Side-chain substitutions in an antibody Fv against the Grb7 Ras-associating domain

The starting design was an antibody Fv directed at the Ras-associating domain of human growth factor receptor-bound protein 7 (Grb7). All structures and binding effects described here were computed, and none is an experimental finding.

Target sequence: RPHVVKVYSEDGACRSVEVAAGATARHVCEMLVQRAHALSDETWGLVECHPHLALERGLEDHESVVEVQAAWPVGGDSRFVFRKNFA

Starting design: VH: QVQLVESGGGVVRPGRSLRLSCAASGFITSLYGMNWVRQAPGKGLEWVAYINYDGSSKYYRDSVKGRFTISRDDSKNTLYLQMNSLRTEDTAVYYCARLSTADDIVIFLDGEDVVWGLGTTVTVSS VL: DIVMTQSPLSLSVTPGEPASISCRSSQSLQESNGINYLDWYLQKPGHSPQLLIYLASNRDSGVPDRFSGSGSGTEYTLKISRVEAEDVGVYYCMQGFQARPTFGQGTKLEIK

The two are predicted to dock like this:
């Protein structure tokens, strides 16, 4: 069954993507990099952010975005952020 | 510069084989399902075959099952269609196409990633 | 397989007048999230198909706003508010609801 995931950029812009159940952080990141025409820096990642808890965690390439989202607190303000990781 | 370029078409007699290739550039091919679509002279678009992003699923129109095989080699950014036991009704322009379907691993809801090739002509006649 | 049925199969339109093409599917193309997996293509003479409308009602980039799509479930419509000479070609609906897409028969648009 298709899942809709919202991904934010650091400037606050949001895009909705539909992901298959097996979609990984790598799949989503590579599609976002390709669509943004970003070149070769290879430091882009997907981060789960939980502002209410003051927590952030970068996803590893193999992680299922659907499973990560399913574990989020109900009614929270959790989100995925697409972020460059140079520092 | 996303691009799909087909090759391998030609004129053959019924019962012979052809192998079509589709060279992809400008995108990560392993993120997408890929299709062959054909168009007989003066006729409409007819879907032929589909292969999903990792090659685990393949589907064919009924009239080509058992004769045609779709495959992919993502290390070479290439999609293939092996066409055996060709019939005169297989005469068409064959397009390679990246179409958005519900089986895609990621689908952008604010724009589709649709790409068509230029086509390669297959003529099956005696 | 999902059968896609277009009507009419041929249109002859005076420039500046509207045109309407319908597409019916043998089963619903709407997912539980409300998304309708129906695309419209135009194939101009001598060219590969080009996307006009995706997901029933969204214009592809660069498509003039005289083109609009509507519908849901099993019934979809493409409208051209004012037909121009450059709109000549064959229009197809396509379902992307299944992994194996299927096309309507096509609607040929000509200028009177």
């Amino acid at each position: 069954r298709p899942h809709v995931v919202k991904v934010y950029s650091e400037d606050g812009a949001c895009r909705s993507v539909e992901v298959a159940a097996g979609a990984t952080a790598r799949h989503v990141c590579e599609m976002l990099v390709q669509r943004a025409h970003a070149l070769s820096d290879e430091t882009w990642g997907l981060v789960e952010c939980h502002p209410h808890l003051a927590l952030e965690r970068g996803l590893e390439d193999h992680e299922s975005v659907v499973e990560v989202q399913a574990a989020w607190p109900v009614g929270g303000d959790s989100r995925f952020v697409f972020r460059k990781n140079f520092a | 510069q996303v691009q799909l370029v087909e090759s391998g078409g030609g004129v053959v007699r019924p019962g012979r084989s052809l192998r079509l290739s589709c060279a992809a550039s400008g995108f990560i091919t392993s993120l997408y399902g890929m299709n062959w679509v054909r168009q007989a002279p003066g006729k409409g678009l007819e879907w032929v075959a589909y292969i999903n992003y990792d090659g685990s699923s393949k589907y064919y129109r009924d009239s080509v099952k058992g004769r045609f095989t779709i495959s992919r080699d993502d290390s070479k950014n290439t999609l293939y269609l092996q066409m055996n036991s060709l019939r005169t009704e297989d005469t068409a322009v064959y397009y390679c196409a990246r179409l958005s379907t519900a089986d895609d691993i990621v689908i952008f809801l604010d724009g589709e990633d649709v790409v068509w090739g230029l086509g390669t002509t297959v003529t099956v006649s005696s | 397989d999902i059968v896609m049925t277009q009507s009419p199969l041929s249109l002859s339109v005076t420039p500046g007048e509207p045109a309407s093409i319908s597409c019916r599917s043998s089963q619903s193309l709407q997912e539980s999230n409300g998304i309708n997996y129906l695309d419209w293509y135009l194939q101009k003479p001598g060219h590969s198909p080009q996307l006009l409308i995706y997901l029933a009602s969204n214009r592809d980039s660069g498509v003039p706003d005289r083109f609009s799509g509507s519908g849901s479930g099993t019934e979809y419509t493409l409208k051209i508010s004012r037909v121009e000479a450059e709109d000549v070609g064959v229009y197809y609906c396509m379902q992307g609801f299944q992994a194996r897409p299927t096309f309507g028969q096509g609607t040929k648009l000509e200028i009177k």

Numbering runs sequentially along each chain, without an antibody numbering scheme. In the starting model, CDR-H3 lay along a target strand, with heavy Ile105, Ile107 and Leu109 making backbone hydrogen bonds to target Ala20, Glu18 and Ser16. Heavy Val106 and Phe108 filled the space between that strand and a helix, while heavy Asp110 and Asp113 paired with target Arg35. CDR-H1 rested on the helix, and CDR-L1 reached the target's N-terminus and Glu18.

Step 1. When heavy p.Phe27Arg, p.Leu31Phe, p.Tyr53Gln and p.Asp110Tyr were made together, the Fv was predicted to bind far worse than the starting design. Heavy Leu31 had rested against target His27, Glu30 and Met31, and heavy Asp110 had formed salt bridges with target Arg15 and Arg35. The variant could not be placed reliably, and no single substitution could be blamed. The starting design remained the current lead.

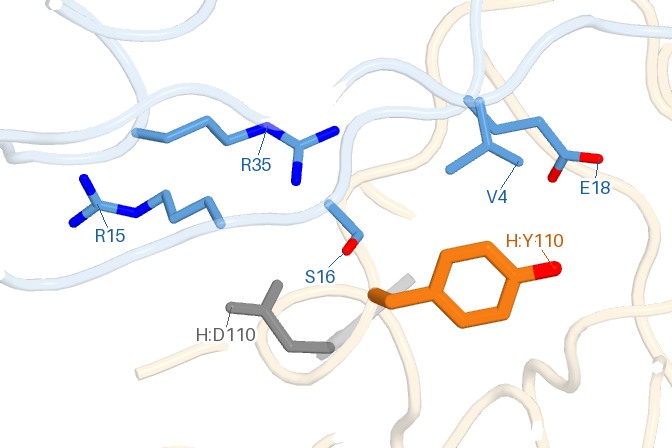
Heavy p.Asp110Tyr near target Arg15 and Arg35, with the old side chain in gray, the new one in orange and target residues in blue. In every panel, a dashed line is a polar contact in that particular model; the text follows the consensus of the predictions, so the two can differ.

Step 2. Heavy p.Phe108Ile gave a slightly better predicted binder. Isoleucine kept this CDR-H3 position's contacts with target Val17, Met31, Leu32 and Arg35, although it no longer reached Arg15. A smaller aliphatic group may have fitted more easily into this largely hydrophobic patch between strand and helix. The substitution was carried forward.

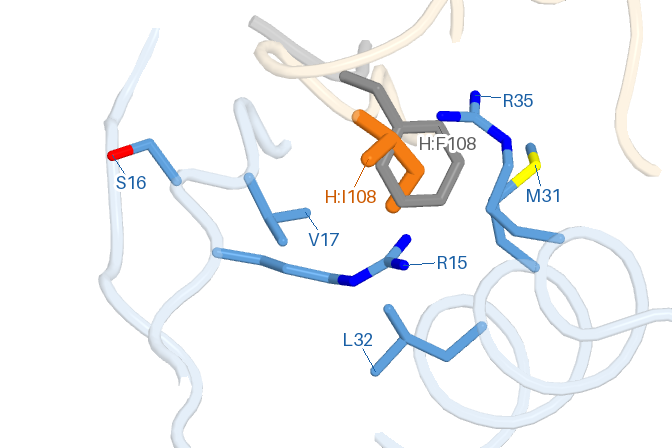
Heavy p.Phe108Ile among target Arg15, Val17, Met31, Leu32 and Arg35.

Step 3. Here heavy p.Phe27Leu kept predicted binding about steady. Both side chains, in CDR-H1, only grazed target Gln34, which lost a hydrogen bond to heavy Tyr32 and gained one to the backbone of heavy Gly26. One sizeable hydrophobic residue apparently stood in for another, and the current lead was retained.

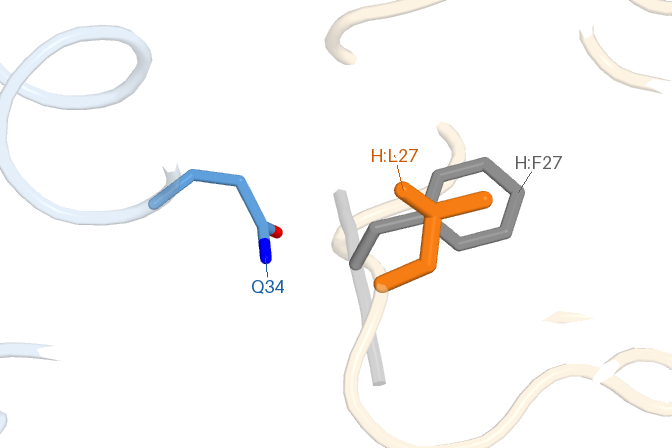
Heavy p.Phe27Leu beside target Gln34.

Step 4. With light p.Glu31Leu in place, the target was predicted to be engaged worse than by the current lead. The CDR-L1 glutamate had touched target Pro2, whereas leucine touched both Pro2 and Arg1, and CDR-H3 gained contacts too. These additions did not explain the decline, though an acid may have suited the positively charged surroundings of target Arg1 better than a hydrocarbon did. The substitution was dropped.

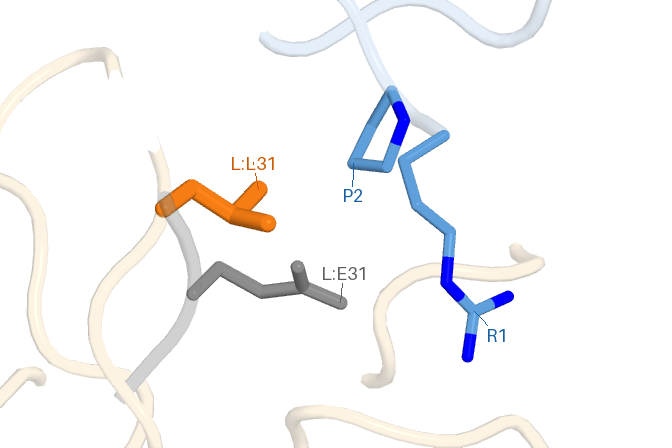
Light p.Glu31Leu beside target Arg1 and Pro2.

Step 5. When heavy p.Ile105Pro was introduced into the current lead, modelled binding declined. Proline kept the backbone hydrogen bond with target Ala20 and the contact with His27, but lost target Ala23. Further along CDR-H3, heavy Ile108 parted from target Leu32. The proline ring restricts the backbone and may have held the loop in a less suitable shape, so isoleucine stayed.

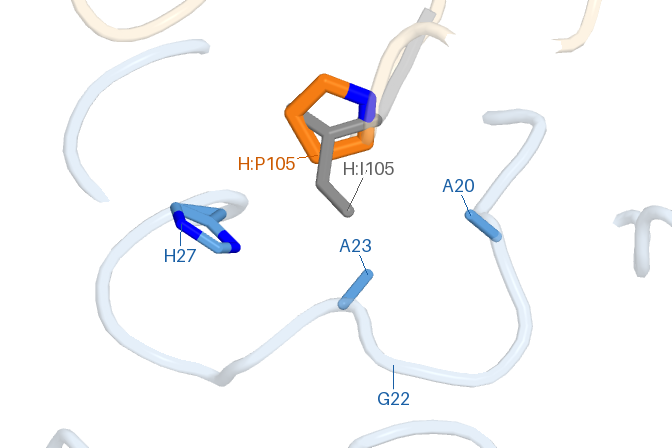
Heavy p.Ile105Pro with target Ala20, Gly22, Ala23 and His27.

Step 6. Once heavy p.Ala102Glu, p.Ile105Phe, p.Val106Tyr and p.Ile107Lys were made, the Fv was expected to bind far worse. Heavy Ala102 had made no lasting contact, but heavy Ile105 and Ile107 had paired with the target backbone, and heavy Val106 had nestled against target His27, Val28 and Met31. No dependable arrangement of the complex emerged. Crowding by the aromatic rings was one possible cause, though the effects could not be separated. The set was discarded.

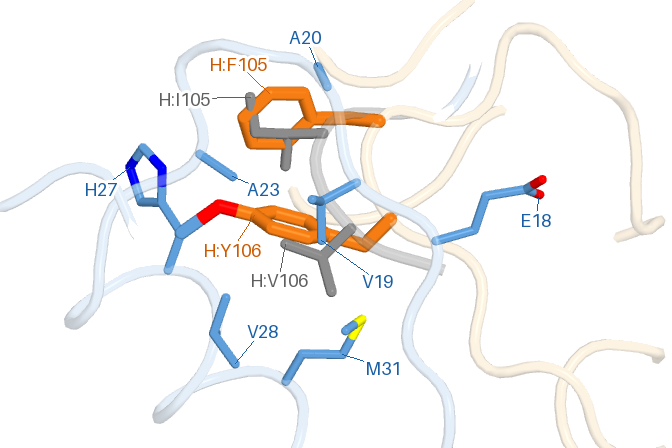
Heavy p.Val106Tyr and p.Ile105Phe with target Ala20, Ala23, His27, Val28 and Met31.

Step 7. Heavy p.Ile107Tyr yielded a worse binder in the model. Like isoleucine, tyrosine lay against target Glu18 and hydrogen-bonded to its backbone. However, heavy Ile108 lost target Leu32, and heavy Leu109 lost target Val4 and Glu18. The larger ring may have disturbed its neighbours at a cost that added salt bridges to target Arg35 did not repay. It was not kept.

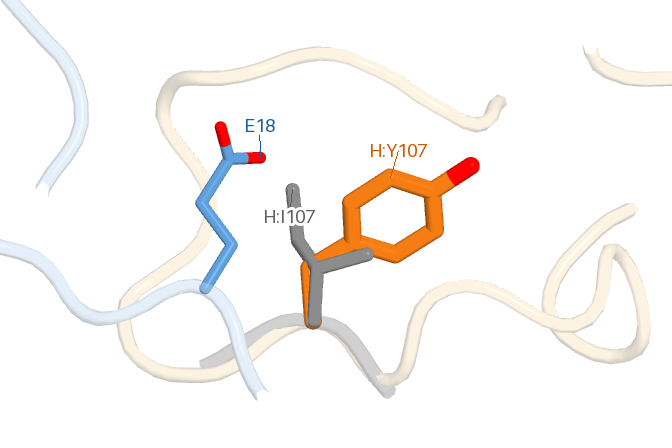
Heavy p.Ile107Tyr beside target Glu18.

Step 8. Here heavy p.Ile28Lys lowered predicted binding. In CDR-H1, isoleucine had leaned on target Glu30 and Gln34. Lysine exchanged that packing for a salt bridge with Glu30 and kept the backbone hydrogen bond to Gln34. Meanwhile, heavy Leu31 left target Met31 and heavy Tyr32 lost its hydrogen bond to target Gln34. The charge pair seemingly did not offset these losses, and the current lead stood.

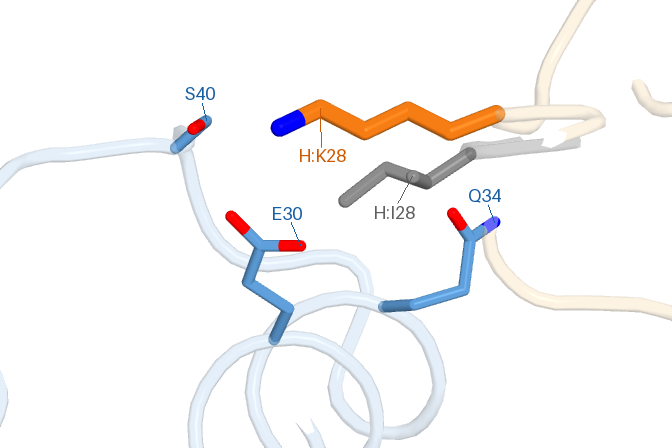
Heavy p.Ile28Lys with target Glu30, Gln34 and Ser40.

Step 9. With heavy p.Ile105Glu in place, computed engagement of the target was far better than with the current lead. Glutamate preserved the backbone pairing with target Ala20 and the packing against Ala23 and His27, and it added a hydrogen bond to the Ala23 backbone. Heavy Leu31 and Tyr53 also gained contacts with target His27, and heavy Asp110 paired with target Arg35. Glutamate probably suited this spot because its methylene groups could pack while its carboxylate accepted a hydrogen bond from the target loop. This variant became the current lead.

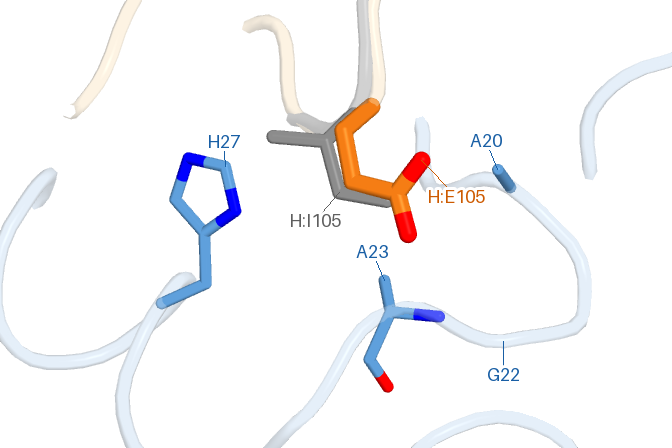
Heavy p.Ile105Glu with target Ala20, Gly22, Ala23 and His27.

Step 10. When heavy p.Ile28Leu was introduced, predicted binding held roughly steady. Leucine reproduced isoleucine's packing and backbone hydrogen bond at target Gln34, suggesting that the branching of this side chain mattered little. The current lead was unchanged.

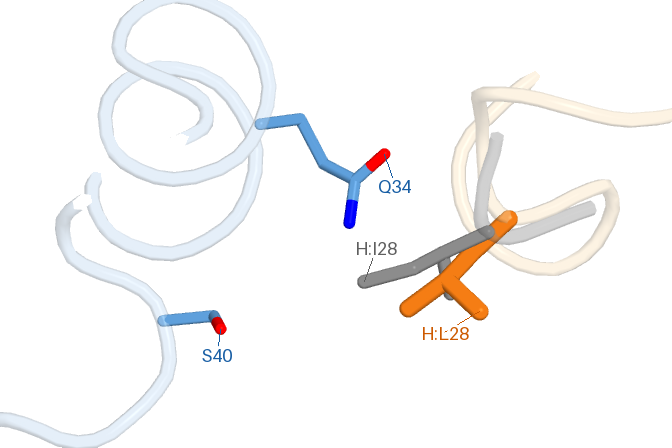
Heavy p.Ile28Leu with target Gln34 and Ser40.

Step 11. After light p.Phe97Leu was made, the Fv was predicted to bind worse. Neither residue at this CDR-L3 position had a persistent target contact, so the effect was probably indirect. Among several shifts, heavy Ile108 exchanged target Leu32 for Arg15, and heavy Leu31 exchanged target His27 for Gln34. The ring may have helped position the binding loops in this design. The substitution was set aside.

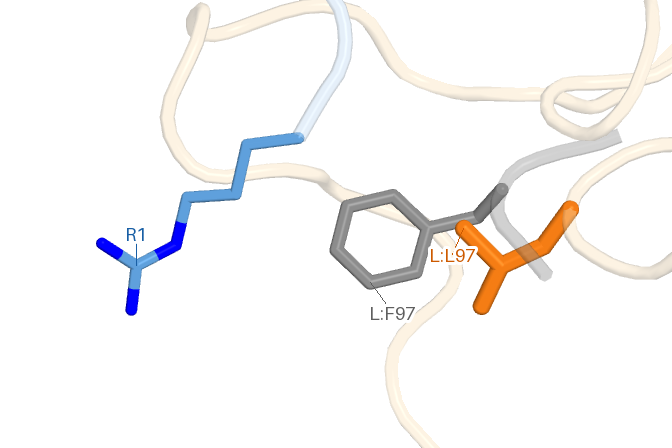
Light p.Phe97Leu with target Arg1.

Step 12. Heavy p.Tyr53Arg, p.Ala102Tyr, p.Glu112Gln and p.Asp113Ser together gave a far worse predicted binder. Heavy Tyr53 had touched target His27, and heavy Ala102 had only brushed target Arg1. Heavy Glu112 had lain against target Arg35, with which heavy Asp113 formed a salt bridge. The new complex was too uncertain to interpret. Removing acids beside an arginine was a plausible cost, but it was not tested separately, and the set was rejected.

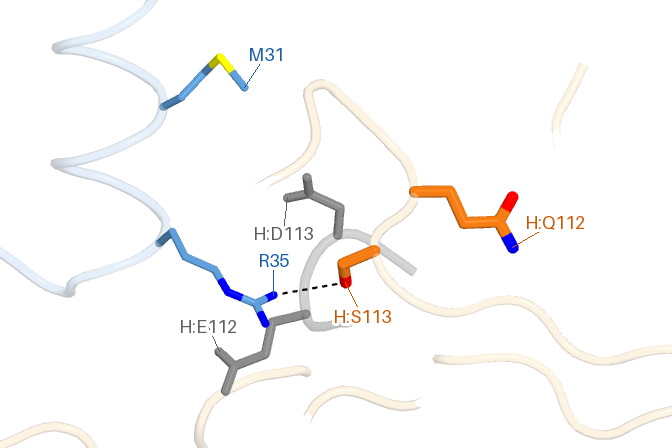
Heavy p.Asp113Ser and p.Glu112Gln with target Met31 and Arg35.

Step 13. Here heavy p.Phe27Thr sharply lowered modelled binding. Phenylalanine had only skimmed target Gln34, and threonine made no stable contact. Elsewhere, heavy Ile28 lost its hydrogen bond to target Gln34, as did heavy Glu105 to target Ala23. Since leucine had been tolerated, this position may have needed hydrophobic bulk to support CDR-H1, which the small, polar threonine could not supply. Phenylalanine stayed.

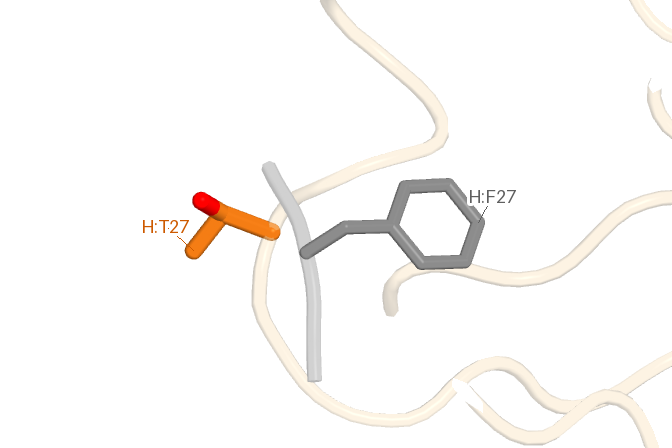
Heavy p.Phe27Thr, with the old binder laid onto the new pose and no target residue near enough to draw.

Step 14. With heavy p.Ile28Lys and light p.Glu31Ser, p.Asn33Thr and p.Phe97Leu in place, the target was predicted to be engaged slightly better than by the current lead. Heavy position 28 traded its contacts with target Gln34 for a salt bridge with Glu30. Light Asn33 had scarcely reached target Val4, whereas threonine sat against target Pro2, His3 and Val4 and hydrogen-bonded to Glu18. Light Ser31 remained marginal, and light Leu97 had no lasting contact. Heavy p.Ile28Lys and light p.Phe97Leu had each fared worse alone, so the CDR-L1 substitutions may have compensated, but no variant isolated their effects. All four were carried forward.

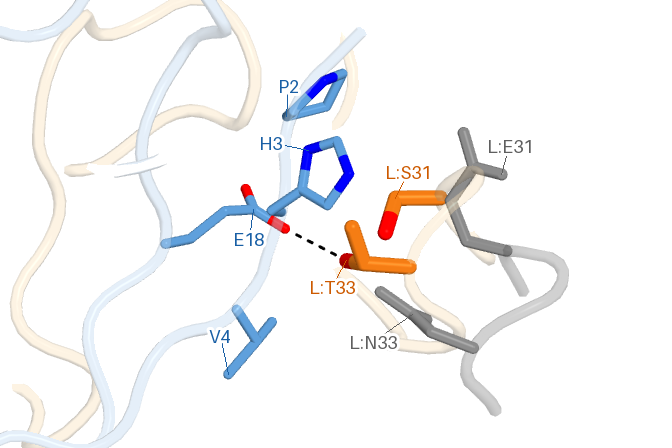
Light p.Asn33Thr and p.Glu31Ser with target Pro2, His3, Val4 and Glu18, the old binder laid onto the new pose.

Step 15. When heavy p.Leu109His was introduced into the current lead, computed binding stayed about level. Leucine had contacted target Val4, Ser16 and Glu18 and paired with the Ser16 backbone. Histidine kept only target Glu18, but added a hydrogen bond to it. That polar contact may have balanced the losses, and leucine was retained.

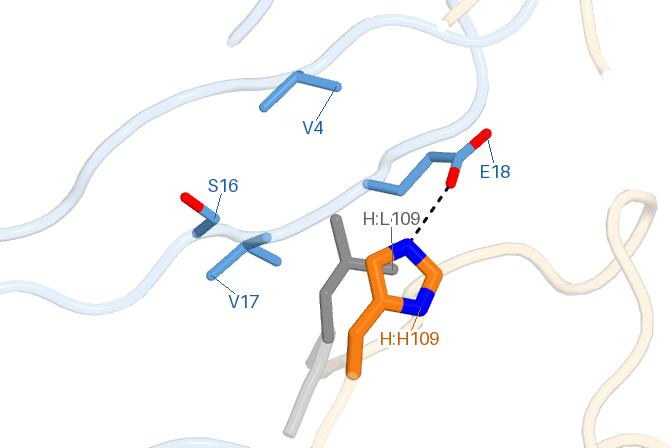
Heavy p.Leu109His with target Val4, Ser16, Val17 and Glu18.

Step 16. Once light p.Pro101Val was made, the Fv was expected to bind about equally well. Neither side chain at this CDR-L3 position held a contact with the target, and the gains and losses elsewhere appeared to cancel. The substitution was not adopted.

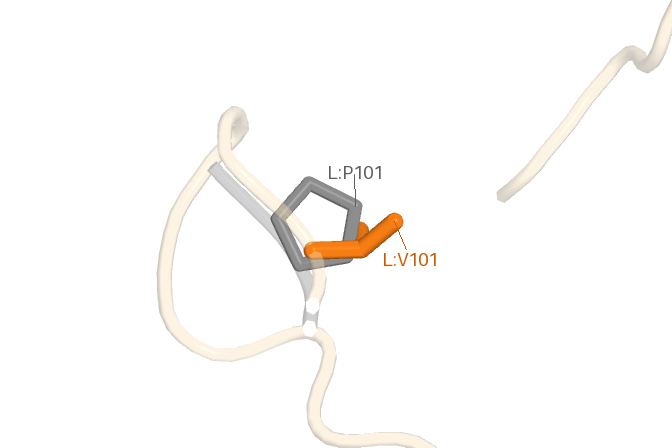
Light p.Pro101Val, with no target residue near enough to draw.

The best design overall came from step 14 and was predicted to bind far better than the start, with a confidently modelled interface. It carried heavy p.Ile28Lys, p.Ile105Glu and p.Phe108Ile, and light p.Glu31Ser, p.Asn33Thr and p.Phe97Leu.

Final design: VH: QVQLVESGGGVVRPGRSLRLSCAASGFKTSLYGMNWVRQAPGKGLEWVAYINYDGSSKYYRDSVKGRFTISRDDSKNTLYLQMNSLRTEDTAVYYCARLSTADDEVIILDGEDVVWGLGTTVTVSS VL: DIVMTQSPLSLSVTPGEPASISCRSSQSLQSSTGINYLDWYLQKPGHSPQLLIYLASNRDSGVPDRFSGSGSGTEYTLKISRVEAEDVGVYYCMQGLQARPTFGQGTKLEIK

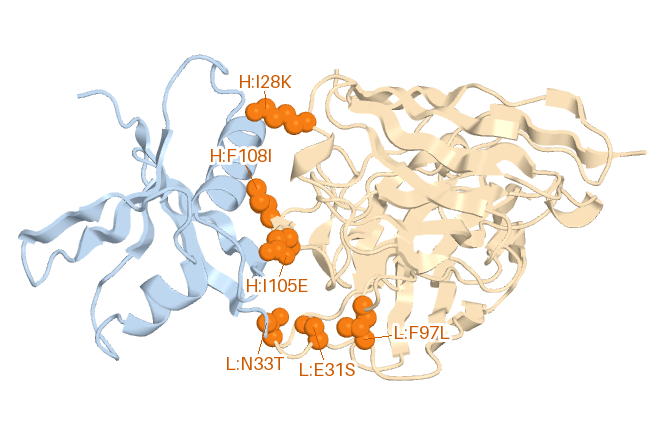
The whole final complex, with the target in pale blue, the binder in pale orange and side chains that differ from the start as orange spheres.

The predictions favored a binder whose CDR-H3 paired with the target backbone from Ser16 to Ala20. The clearest preference was for glutamate at heavy 105, where it could both pack and hydrogen-bond to the backbone of target Ala23. Compact aliphatic residues at heavy 106 and 108 covered the patch around target Met31, while heavy 109 accepted leucine or histidine. Acids at heavy 110, 112 and 113 surrounded target Arg35, although none was tested alone.

Around that core, heavy Leu31, Tyr32 and Tyr53 held the target helix, and the models preferred a large hydrophobic residue at heavy 27. Small polar residues at light 31 and 33 were favored as part of a combination, the only setting in which heavy Lys28 and light Leu97 were accepted. The predictions argued against threonine at heavy 27, proline at heavy 105, tyrosine at heavy 107 and leucine at light 31, and against each tested set that replaced several heavy-chain contact residues at once.